# A nanobody against a DUF4258 domain protein: substitutions across the CDR interface

## The target and its site

The target is a DUF4258 domain-containing protein from bacteria, and the chain studied here may be only one domain of it. The binder is a nanobody, a single antibody domain that reaches its target mainly through three loops, CDR1, CDR2 and CDR3. Every structure and every binding effect described here is computed, not measured.

Target sequence: MDIKKLRIAVKKENIEWRKHVFQRMLERNIDRADVKTVIMEGEMIENYEDDKLFPSALFFKVVNIRPLHTVVAFDKKQNKAYIITAYEPNLEMFESDYKTRKKK

Starting nanobody: QVQLVESGGGLVQPGGSLRLSCAASRSISSFAEMGWYRQAPGKERESVASHDSDGSTYYADSVKGRFTISRDNAKNTVYLQMNSLKPEDTAVYYCTTRGSDSAQRSWGQGTQVTVSS

The predicted pose of the binder on its target:
Amino acid sequence: MDIKKLRIAVKKENIEWRKHVFQRMLERNIDRADVKTVIMEGEMIENYEDDKLFPSALFFKVVNIRPLHTVVAFDKKQNKAYIITAYEPNLEMFESDYKTRKKK
Amino acid sequence: QVQLVESGGGLVQPGGSLRLSCAASRSISSFAEMGWYRQAPGKERESVASHDSDGSTYYADSVKGRFTISRDNAKNTVYLQMNSLKPEDTAVYYCTTRGSDSAQRSWGQGTQVTVSS
């Protein structure tokens, strides 16, 4: 993931917010500003370069004492970000650092 | 944990058609994305098609115009309609999803598609 180009695109508001993702964000009390903060200031904790239509990545940041994850895909040719999902990581799935996946 | 079961593969002549099915153990409306990948012998796994919950679709250039992804929410099933099949389409086809609350990518066991005269 080219994080520098991704962050430029997000700062310019070149972001696709699909209806399904927006509805899930409302259900989870995650607003657009939270998602942008996670991408702009957060840590890329997983990199999905093999996502073939567009590479994607998982970002993490604690925002207002909440651990948040955002998956974002990036079209490098059009400099456009696609928000795939956003959620608060579950400690059943992640270690207490909210970054490391638990082994099954 | 999500279970994905593919079916509908088989042997078909060039120019023929197949419809693959992927049944999910959970409601398919709960996934951020569902899609199909394929892997031919000695090649890396490649994306074929994807479908998000809003109805947007993506296709690899090699299959555009020949393959169609669709879904049936009532049956928790995603389909890949494959038309005008070519020997180059011979591969194991895998159903895959990305979860909307853990980013976990899950894979089915695959179904073999063989295009041969």
């Amino acid at each position: 993931m080219d994080i520098k180009k991704l962050r430029i695109a997000v700062k310019k508001e070149n972001i696709e917010w699909r209806k399904h993702v927006f509805q899930r964000m409302l259900e989870r009390n995650i607003d657009r500003a939270d998602v942008k903060t996670v991408i702009m200031e957060g840590e890329m904790i997983e990199n999905y370069e093999d996502d073939k239509l567009f590479p994607s990545a998982l970002f993490f940041k604690v925002v207002n004492i909440r651990p948040l994850h955002t998956v974002v895909a990036f079209d490098k040719k059009q400099n456009k970000a696609y928000i795939i999902t956003a959620y608060e990581p579950n400690l059943e799935m992640f270690e207490s650092d909210y970054k490391t996946r638990k082994k099954k | 944990q999500v279970q994905l079961v593919e079916s509908g593969g088989g042997l078909v002549q060039p120019g023929g058609s197949l419809r693959l099915s992927c049944a999910a153990s959970r409601s398919i409306s709960s996934f951020a994305e569902m899609g199909w990948y394929r892997q031919a012998p000695g090649k890396e796994r490649e994306s074929v098609a994807s479908h998000d919950s809003d109805g947007s679709t993506y296709y690899a250039d090699s299959v555009k115009g020949r393959f169609t992804i669709s879904r049936d929410n009532a049956k928790n099933t995603v389909y890949l309609q494959m038309n005008s099949l070519k020997p180059e389409d011979t591969a194991v086809y895998y159903c895959t999803t990305r979860g909307s609350d853990s980013a976990q990518r899950s894979w089915g066991q695959g179904t073999q598609v063989t295009v041969s005269s």

Residues are numbered sequentially along each chain, not by an antibody scheme.

The site on the target combines three kinds of surface. A helical stretch carries the basic residues R18, K19, H20, R24 and R28. Strands contribute Y48, T85 and Y87. Loops supply the acidic D51, the greasy L53 and, towards the end of the chain, M93 and R101. In the starting model, the binder's CDR2 faces R18 to H20 through D52, S53 and D54, while Y58 rests on L53. Its CDR3 runs along the strands, with R98 and R105 both paired to the target's D51.

## CDR2 and CDR3 over the helix and strands

The first mutant carries S to E at position 56, in CDR2. The original serine makes only marginal contact with the target's R18. With S56E in place, the target is predicted to be engaged about as well as by the working design, which therefore stays as it is. E56 packs against R18 and forms a salt bridge with it. The binder's D52 already pairs with R18, which may be why a second acid adds little.

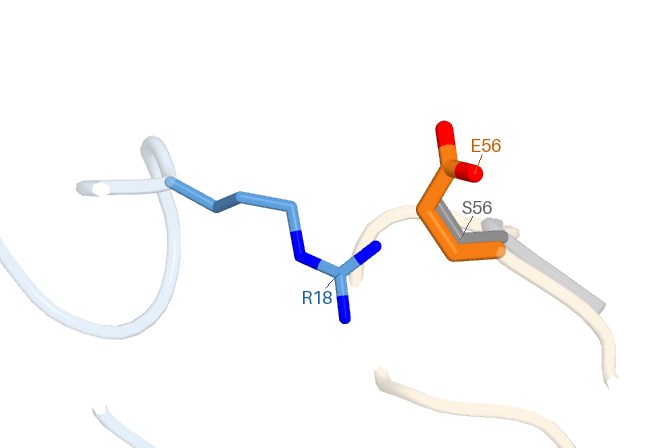
Close-up of S56E, with the old side chain in gray, the new one in orange and the target's R18 in blue. Throughout, dashed lines are the polar contacts of just the one model drawn; only those that persist from model to model count as bonds in the text.

The next mutant changes three CDR3 residues: S to R at position 100, D to T at position 101 and S to L at position 102. S100 makes backbone hydrogen bonds to the target's R28 and T85. D101 lies near R28 and Y87 without firm contact. S102 makes backbone hydrogen bonds to Y87 and R101 and touches M93. The modelled interaction between the target and this triple variant suffers severely, and the working design is kept. The model offers no reliable placement for the new side chains. R100 would bring positive charge towards the basic R24 and R28, a plausible part of the problem, but the three substitutions cannot be separated.

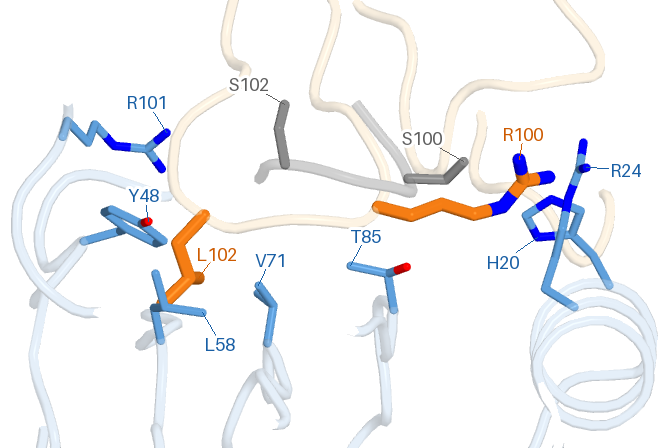
Close-up of S100R and S102L, the variant laid onto the earlier design's pose, with the target's H20, R24, Y48, L58, V71, T85 and R101.

A single substitution follows in the same loop, A to D at position 103. The alanine packs against the target's L58 and Y87. If A103D were made, binding of this binder to the target would probably be badly compromised, so A103 remains. No dependable pose emerges. The likely reason is that a charged side chain is a poor replacement for a small nonpolar one facing leucine and tyrosine.

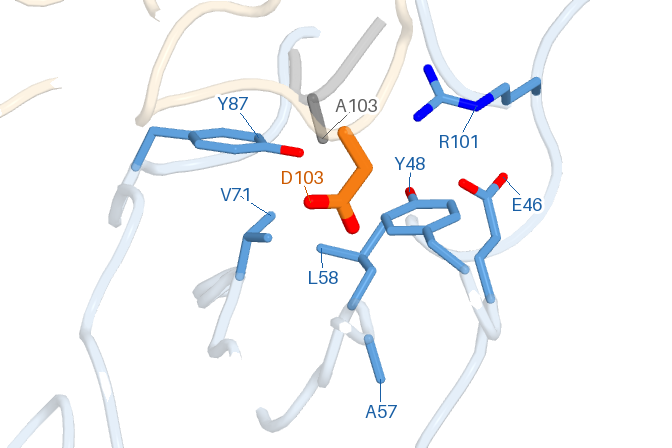
Close-up of A103D, the variant laid onto the earlier design's pose, with the target's E46, Y48, A57, L58, V71, Y87 and R101.

The following mutant combines A to L at position 32 in CDR1, Y to W at position 59 in CDR2 and R to S at position 98 in CDR3. A32 lies just within reach of the target's I84, and Y59 has no lasting contact. R98 packs on Y48 and forms a salt bridge with D51. With these three changes in place, the target is predicted to be engaged far worse than by the working design, which is retained. The new arrangement cannot be modelled with confidence. Serine at position 98 cannot pair with D51, which probably contributes, though the other two changes may share the blame.

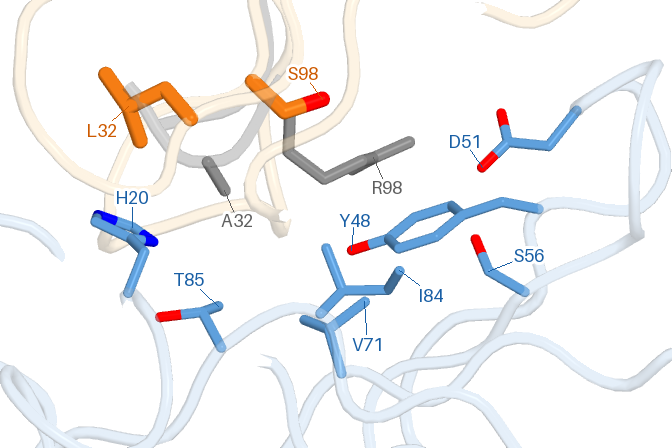
Close-up of R98S and A32L, the variant laid onto the earlier design's pose, with the target's H20, Y48, D51, S56, V71, I84 and T85.

## The basic helix and the M93–R101 edge

Attention returns to CDR2 with D to Q at position 54. The aspartate packs against the target's R18, K19 and H20, and its side chain hydrogen-bonds to the backbone of K19 and H20. The predicted interaction between the target and the D54Q variant is essentially unaffected, and D54 stays. Q54 keeps the packing and the bond to the H20 backbone but loses the one to K19, while A103 no longer packs on L58. Glutamine is polar enough to preserve most of the local contacts, which may explain the small effect.

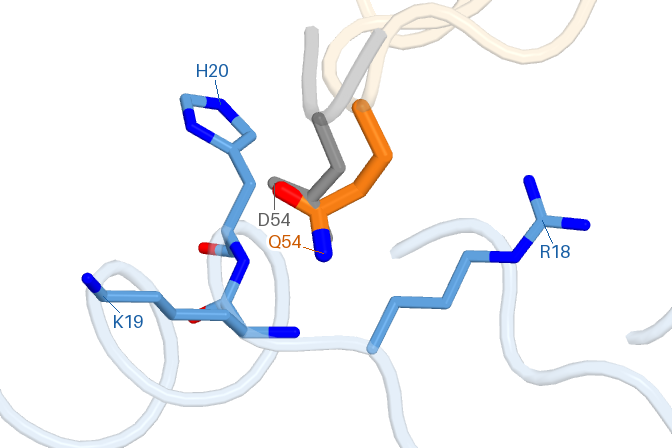
Close-up of D54Q, with the target's R18, K19 and H20.

Another mutant pairs Y to R at position 59 with S to A at position 102. Y59 has no steady partner on the target, whereas S102 has its backbone bonds to Y87 and R101 and its contact with M93. If both substitutions were made, binding would probably be heavily compromised, and the working design is unchanged. No trustworthy pose is found. Alanine could in principle keep the backbone bonds, so the listed contacts do not explain the size of the loss.

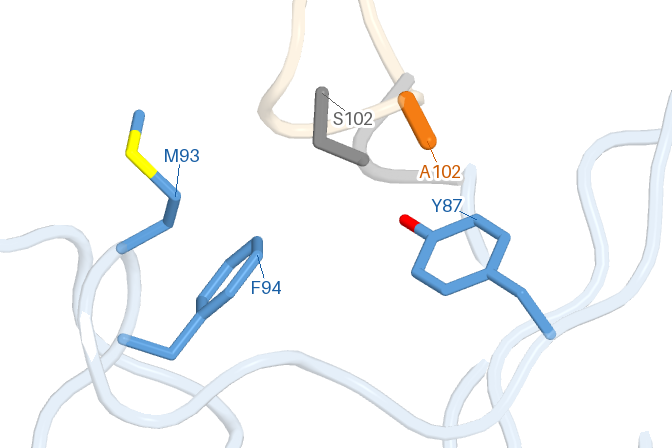
Close-up of S102A, with the target's Y87, M93 and F94.

In the next mutant, S to Y at position 56 accompanies S to R at position 102. S56 only grazes the target's R18, and S102 holds the same backbone bonds as before. With the pair in place, the target is expected to be engaged far worse than by the working design, so neither change is kept. The model again gives no firm placement. A long, charged arginine may not fit where a small serine sits, though Y56 could also contribute.

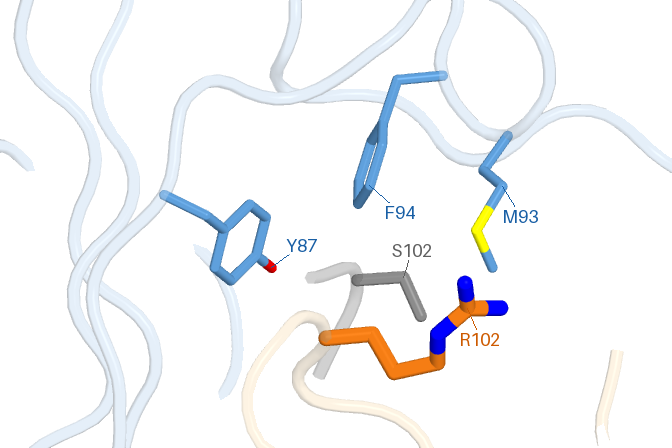
Close-up of S102R, with the target's Y87, M93 and F94.

Position 102 changes once more, now S to E, together with S to L at position 53. S53 packs on the target's H20 and hydrogen-bonds to it; S102 bridges to Y87 and R101 through its backbone. The computed interaction between the target and this double variant suffers greatly, and both serines stay. No contacts can be assigned with confidence. L53 cannot replace the hydrogen bond to H20, and E102 is again larger than serine, but their shares cannot be divided.

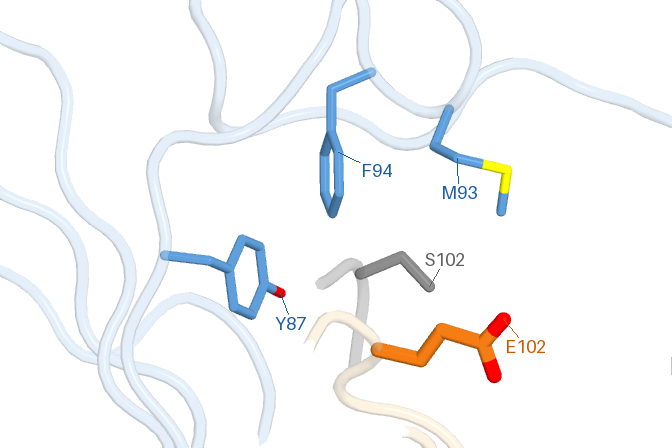
Close-up of S102E, with the target's Y87, M93 and F94.

Y to R at position 59 now appears alone. Y59 has no lasting contact with the target. If Y59R were made, binding of this binder to the target would probably be untouched, and the working design carries on with tyrosine. R59 also finds no steady contact, which fits a position outside the interface. This makes S102A the likelier cause of the loss seen when the two were combined.

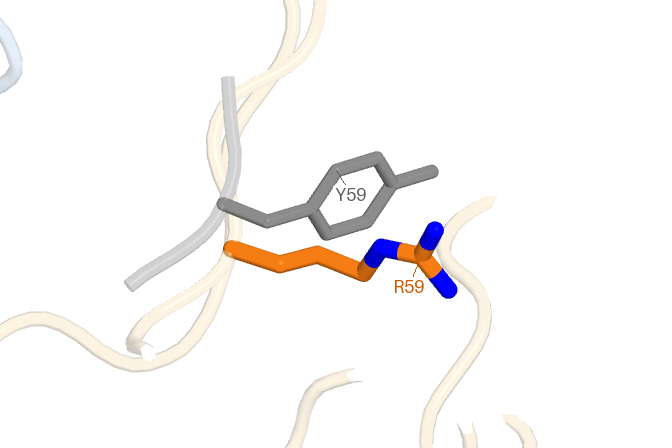
Close-up of Y59R, where no target residue is close enough to be drawn.

Position 54 is next revisited with D to E. D54 lies over the target's R18, K19 and H20 and bonds to the backbone of the last two. With D54E in place, the target is predicted to be engaged better than by the working design, and E54 is carried forward. It keeps both backbone bonds and adds a salt bridge with R18. The binder's E33 and D52 now pack on L53, and A103 moves from L58 to Y48. Glutamate's extra length, with its charge retained, probably lets it pair with R18; neutral Q54 could not.

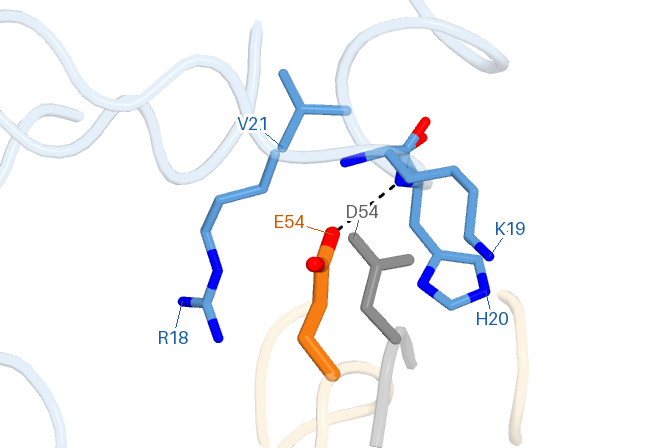
Close-up of D54E, with the target's R18, K19, H20 and V21.

## Around L53

From this new base, one mutant combines Y to R at position 58 in CDR2 with Q to R at position 104 in CDR3. Y58 packs on the target's K52 and L53; Q104 packs on M93 and hydrogen-bonds to R101. The modelled interaction between the target and the double variant suffers strongly, and the working design holds. R58 packs on L53 and F54 and gains a salt bridge with D75, but R104 places like charge close to R101. That repulsion is a plausible cause, although the loss of Y58 may matter too.

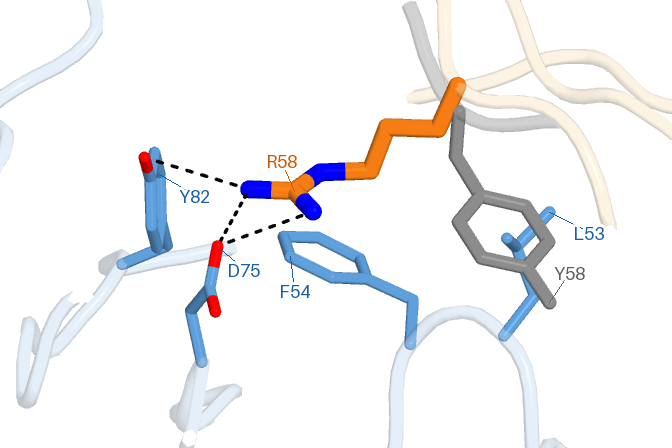
Close-up of Y58R, the old binder laid onto the new pose, with the target's L53, F54, D75 and Y82.

The next mutant joins S to K at position 30 in CDR1 with Y to E at position 58. S30 comes only marginally near the target's R24, while Y58 covers K52 and L53. If both were made, binding would probably be severely compromised, so neither is adopted. The whole pose shifts. E58 forms a salt bridge with R18, but E54 loses its packing there, and E33 and D52 leave L53. K30 touches nothing steadily. Exchanging an aromatic ring for a charge beside leucine is the likelier fault, though K30 is not excluded.

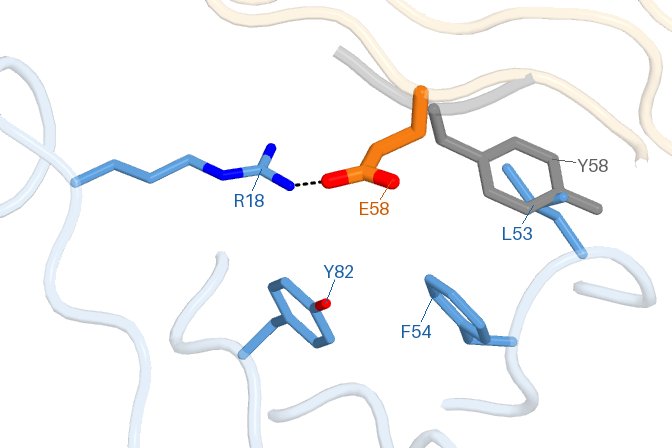
Close-up of Y58E, the old binder laid onto the new pose, with the target's R18, L53, F54 and Y82.

In CDR1, E to Q at position 33 is a single substitution. E33 packs on the target's L53. With E33Q in place, the target is predicted to be engaged about as well as by the working design, which keeps its glutamate. Q33 comes only loosely near D51, K52 and I84, and packing by D52, A103 and Q104 is also lost. The old contact is packing, not charge pairing, so removing the charge may cost little; the contacts alone do not show why the other losses go unpunished.

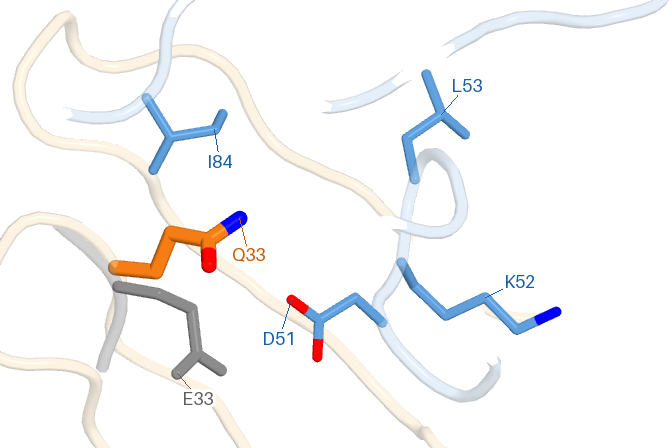
Close-up of E33Q, with the target's D51, K52, L53 and I84.

T to D at position 57, in CDR2, is also tested alone. T57 lies at the margin of the target's L53. The predicted interaction between the target and the T57D variant suffers plainly, and threonine stays. D57 has no steady contact, E33 and D52 no longer pack on L53, and A103 leaves Y48. A charged residue probably sits poorly beside this greasy patch.

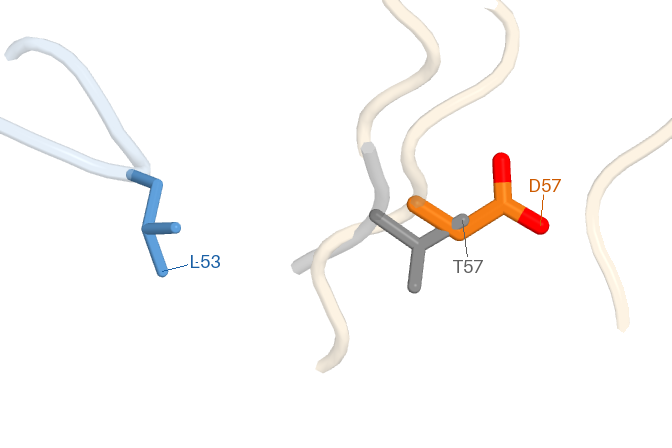
Close-up of T57D, with the target's L53.

## CDR3 and CDR1 between helix and strands

The next mutant changes D to Y at position 101 and Q to E at position 104. D101 lies near the target's R28 and Y87, and Q104 contacts M93 and R101. If the two were made together, binding would probably be gravely compromised, and the working design stays. No reliable pose results. An acid near R101 might be expected to help, so the contacts do not explain the loss; the bulk of Y101 is one possibility.

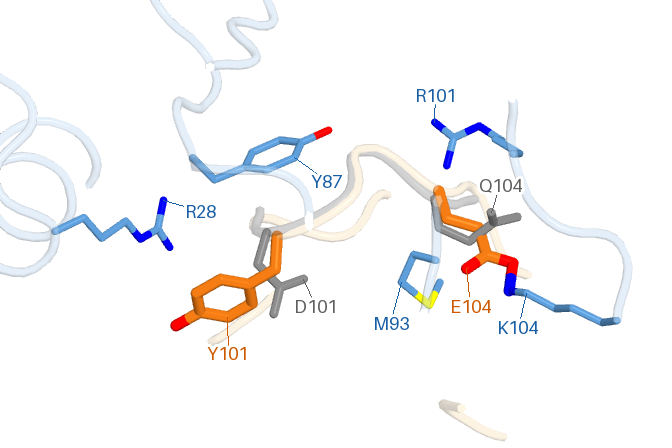
Close-up of Q104E and D101Y, with the target's R28, Y87, M93, R101 and K104.

Three substitutions come together in the following mutant: S to E at position 30, S to D at position 100 and A to W at position 103. S30 barely reaches the target's R24. S100 hydrogen-bonds to R24 and, through its backbone, to R28 and T85. A103 packs on Y48 and Y87 and makes a backbone bond to R101. With all three in place, the target is predicted to be engaged better than by the working design, and all three are carried forward. D100 forms salt bridges with R24 and R28 while keeping its backbone bonds. W103 spreads over Y48, V71, I84 and T85, and E30 has no steady contact. New charge pairing at D100 is a likely contributor, but the gain cannot be assigned to one change.

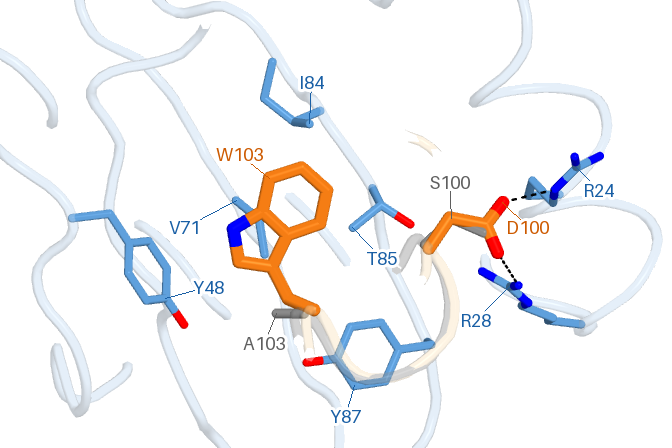
Close-up of A103W and S100D, with the target's R24, R28, Y48, V71, I84, T85 and Y87.

Two CDR3 residues are then trimmed, R to A at position 98 and S to G at position 102. R98 packs on the target's Y48 and pairs with D51; S102 bonds through its backbone to Y87 and R101 and packs on M93. The computed interaction between the target and this variant suffers profoundly, and both residues remain. The pose cannot be trusted. A98 has no charge to offer D51, a probable part of the loss, while G102 removes the serine side chain altogether.

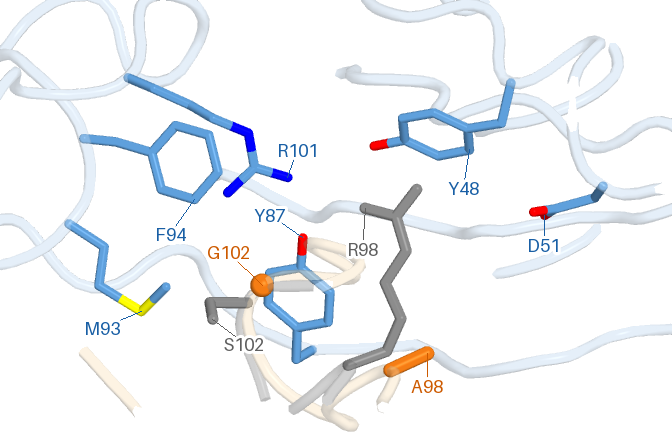
Close-up of S102G and R98A, with the target's Y48, D51, Y87, M93, F94 and R101.

Another mutant changes A to V at position 32 in CDR1 and W to A at position 103, restoring the starting residue there. A32 has no lasting contact; W103 covers the target's Y48, V71, I84 and T85. If both were made, binding of this binder to the target would probably be improved, and the pair enters the working design. V32 now packs on I84 and T85, A103 keeps Y48 and its backbone bond to R101, and S29 gains a backbone bond to R24. E33 also no longer sits close to the like-charged D51. Valine may take over part of the nonpolar surface that tryptophan covered, though the two effects are not separated.

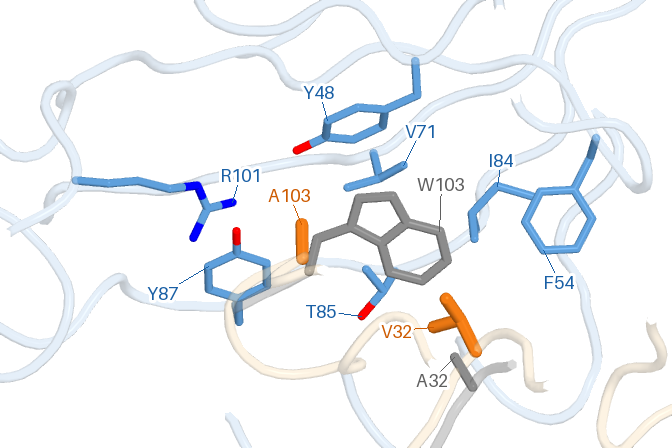
Close-up of W103A and A32V, with the target's Y48, F54, V71, I84, T85, Y87 and R101.

The last mutant combines E to R at position 33 with S to Y at position 102. E33 packs on the target's L53 and F54, and S102 makes its backbone bonds to Y87 and R101. With both in place, the target is predicted to be engaged far worse than by the working design, so neither is kept. R33 gains a salt bridge with D51 and hydrogen bonds to S56 and the F54 backbone. Y102 packs on M93 and F94 but loses the bond to Y87, and S29, V32 and Q104 each lose a contact. The bulk of Y102 is a likely cause, since R33 gains apparently favorable contacts, but the pair leaves this open.

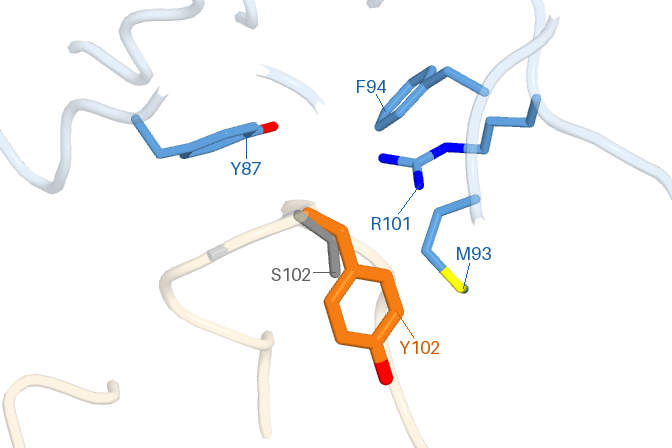
Close-up of S102Y, with the target's Y87, M93, F94 and R101.

The best design overall is thus the one with V32 and A103. It differs from the starting nanobody by S30E, A32V, D54E and S100D, and is predicted to bind far better, through an interface modelled with confidence.

Final nanobody: QVQLVESGGGLVQPGGSLRLSCAASRSISEFVEMGWYRQAPGKERESVASHDSEGSTYYADSVKGRFTISRDNAKNTVYLQMNSLKPEDTAVYYCTTRGDDSAQRSWGQGTQVTVSS

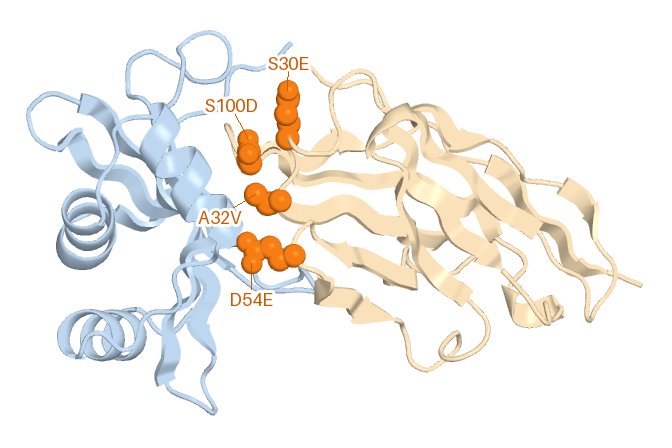
The whole final complex, with the target in pale blue, the binder in pale orange and the side chains that differ from the start as orange spheres.

## What this target wants from a binder

The predictions favor acids facing the basic helix. At position 54, a glutamate long enough to reach R18 while holding the K19 and H20 backbone surpasses aspartate, and glutamine merely equals aspartate. D52 also pairs with R18. At position 100, aspartate suits R24 and R28, although its benefit was seen only alongside other changes. More acid is not always better: E56 reaches R18 without a predicted gain.

The target's D51 calls for the opposite charge. R98 and R105 supply it, and both mutants lacking R98 fare far worse, albeit with other changes present. Around L53, the predictions favor keeping the aromatic Y58 and avoiding charge at positions 57 and 58, with the evidence at 58 coming from combinations. Position 33 tolerates glutamine.

Against the strands, a modest nonpolar residue at position 32 and a nonpolar one at 103 appear suitable; aspartate at 103 is strongly disfavored. Position 102 is best left as serine: alanine, glycine, leucine, arginine, glutamate and tyrosine all accompany large predicted losses, with the case clearest for alanine because its partner, Y59R, is neutral alone. Q104 is also best kept, since arginine there crowds R101 with like charge, though neither replacement was tested alone. Position 59, outside the interface, offers little to gain.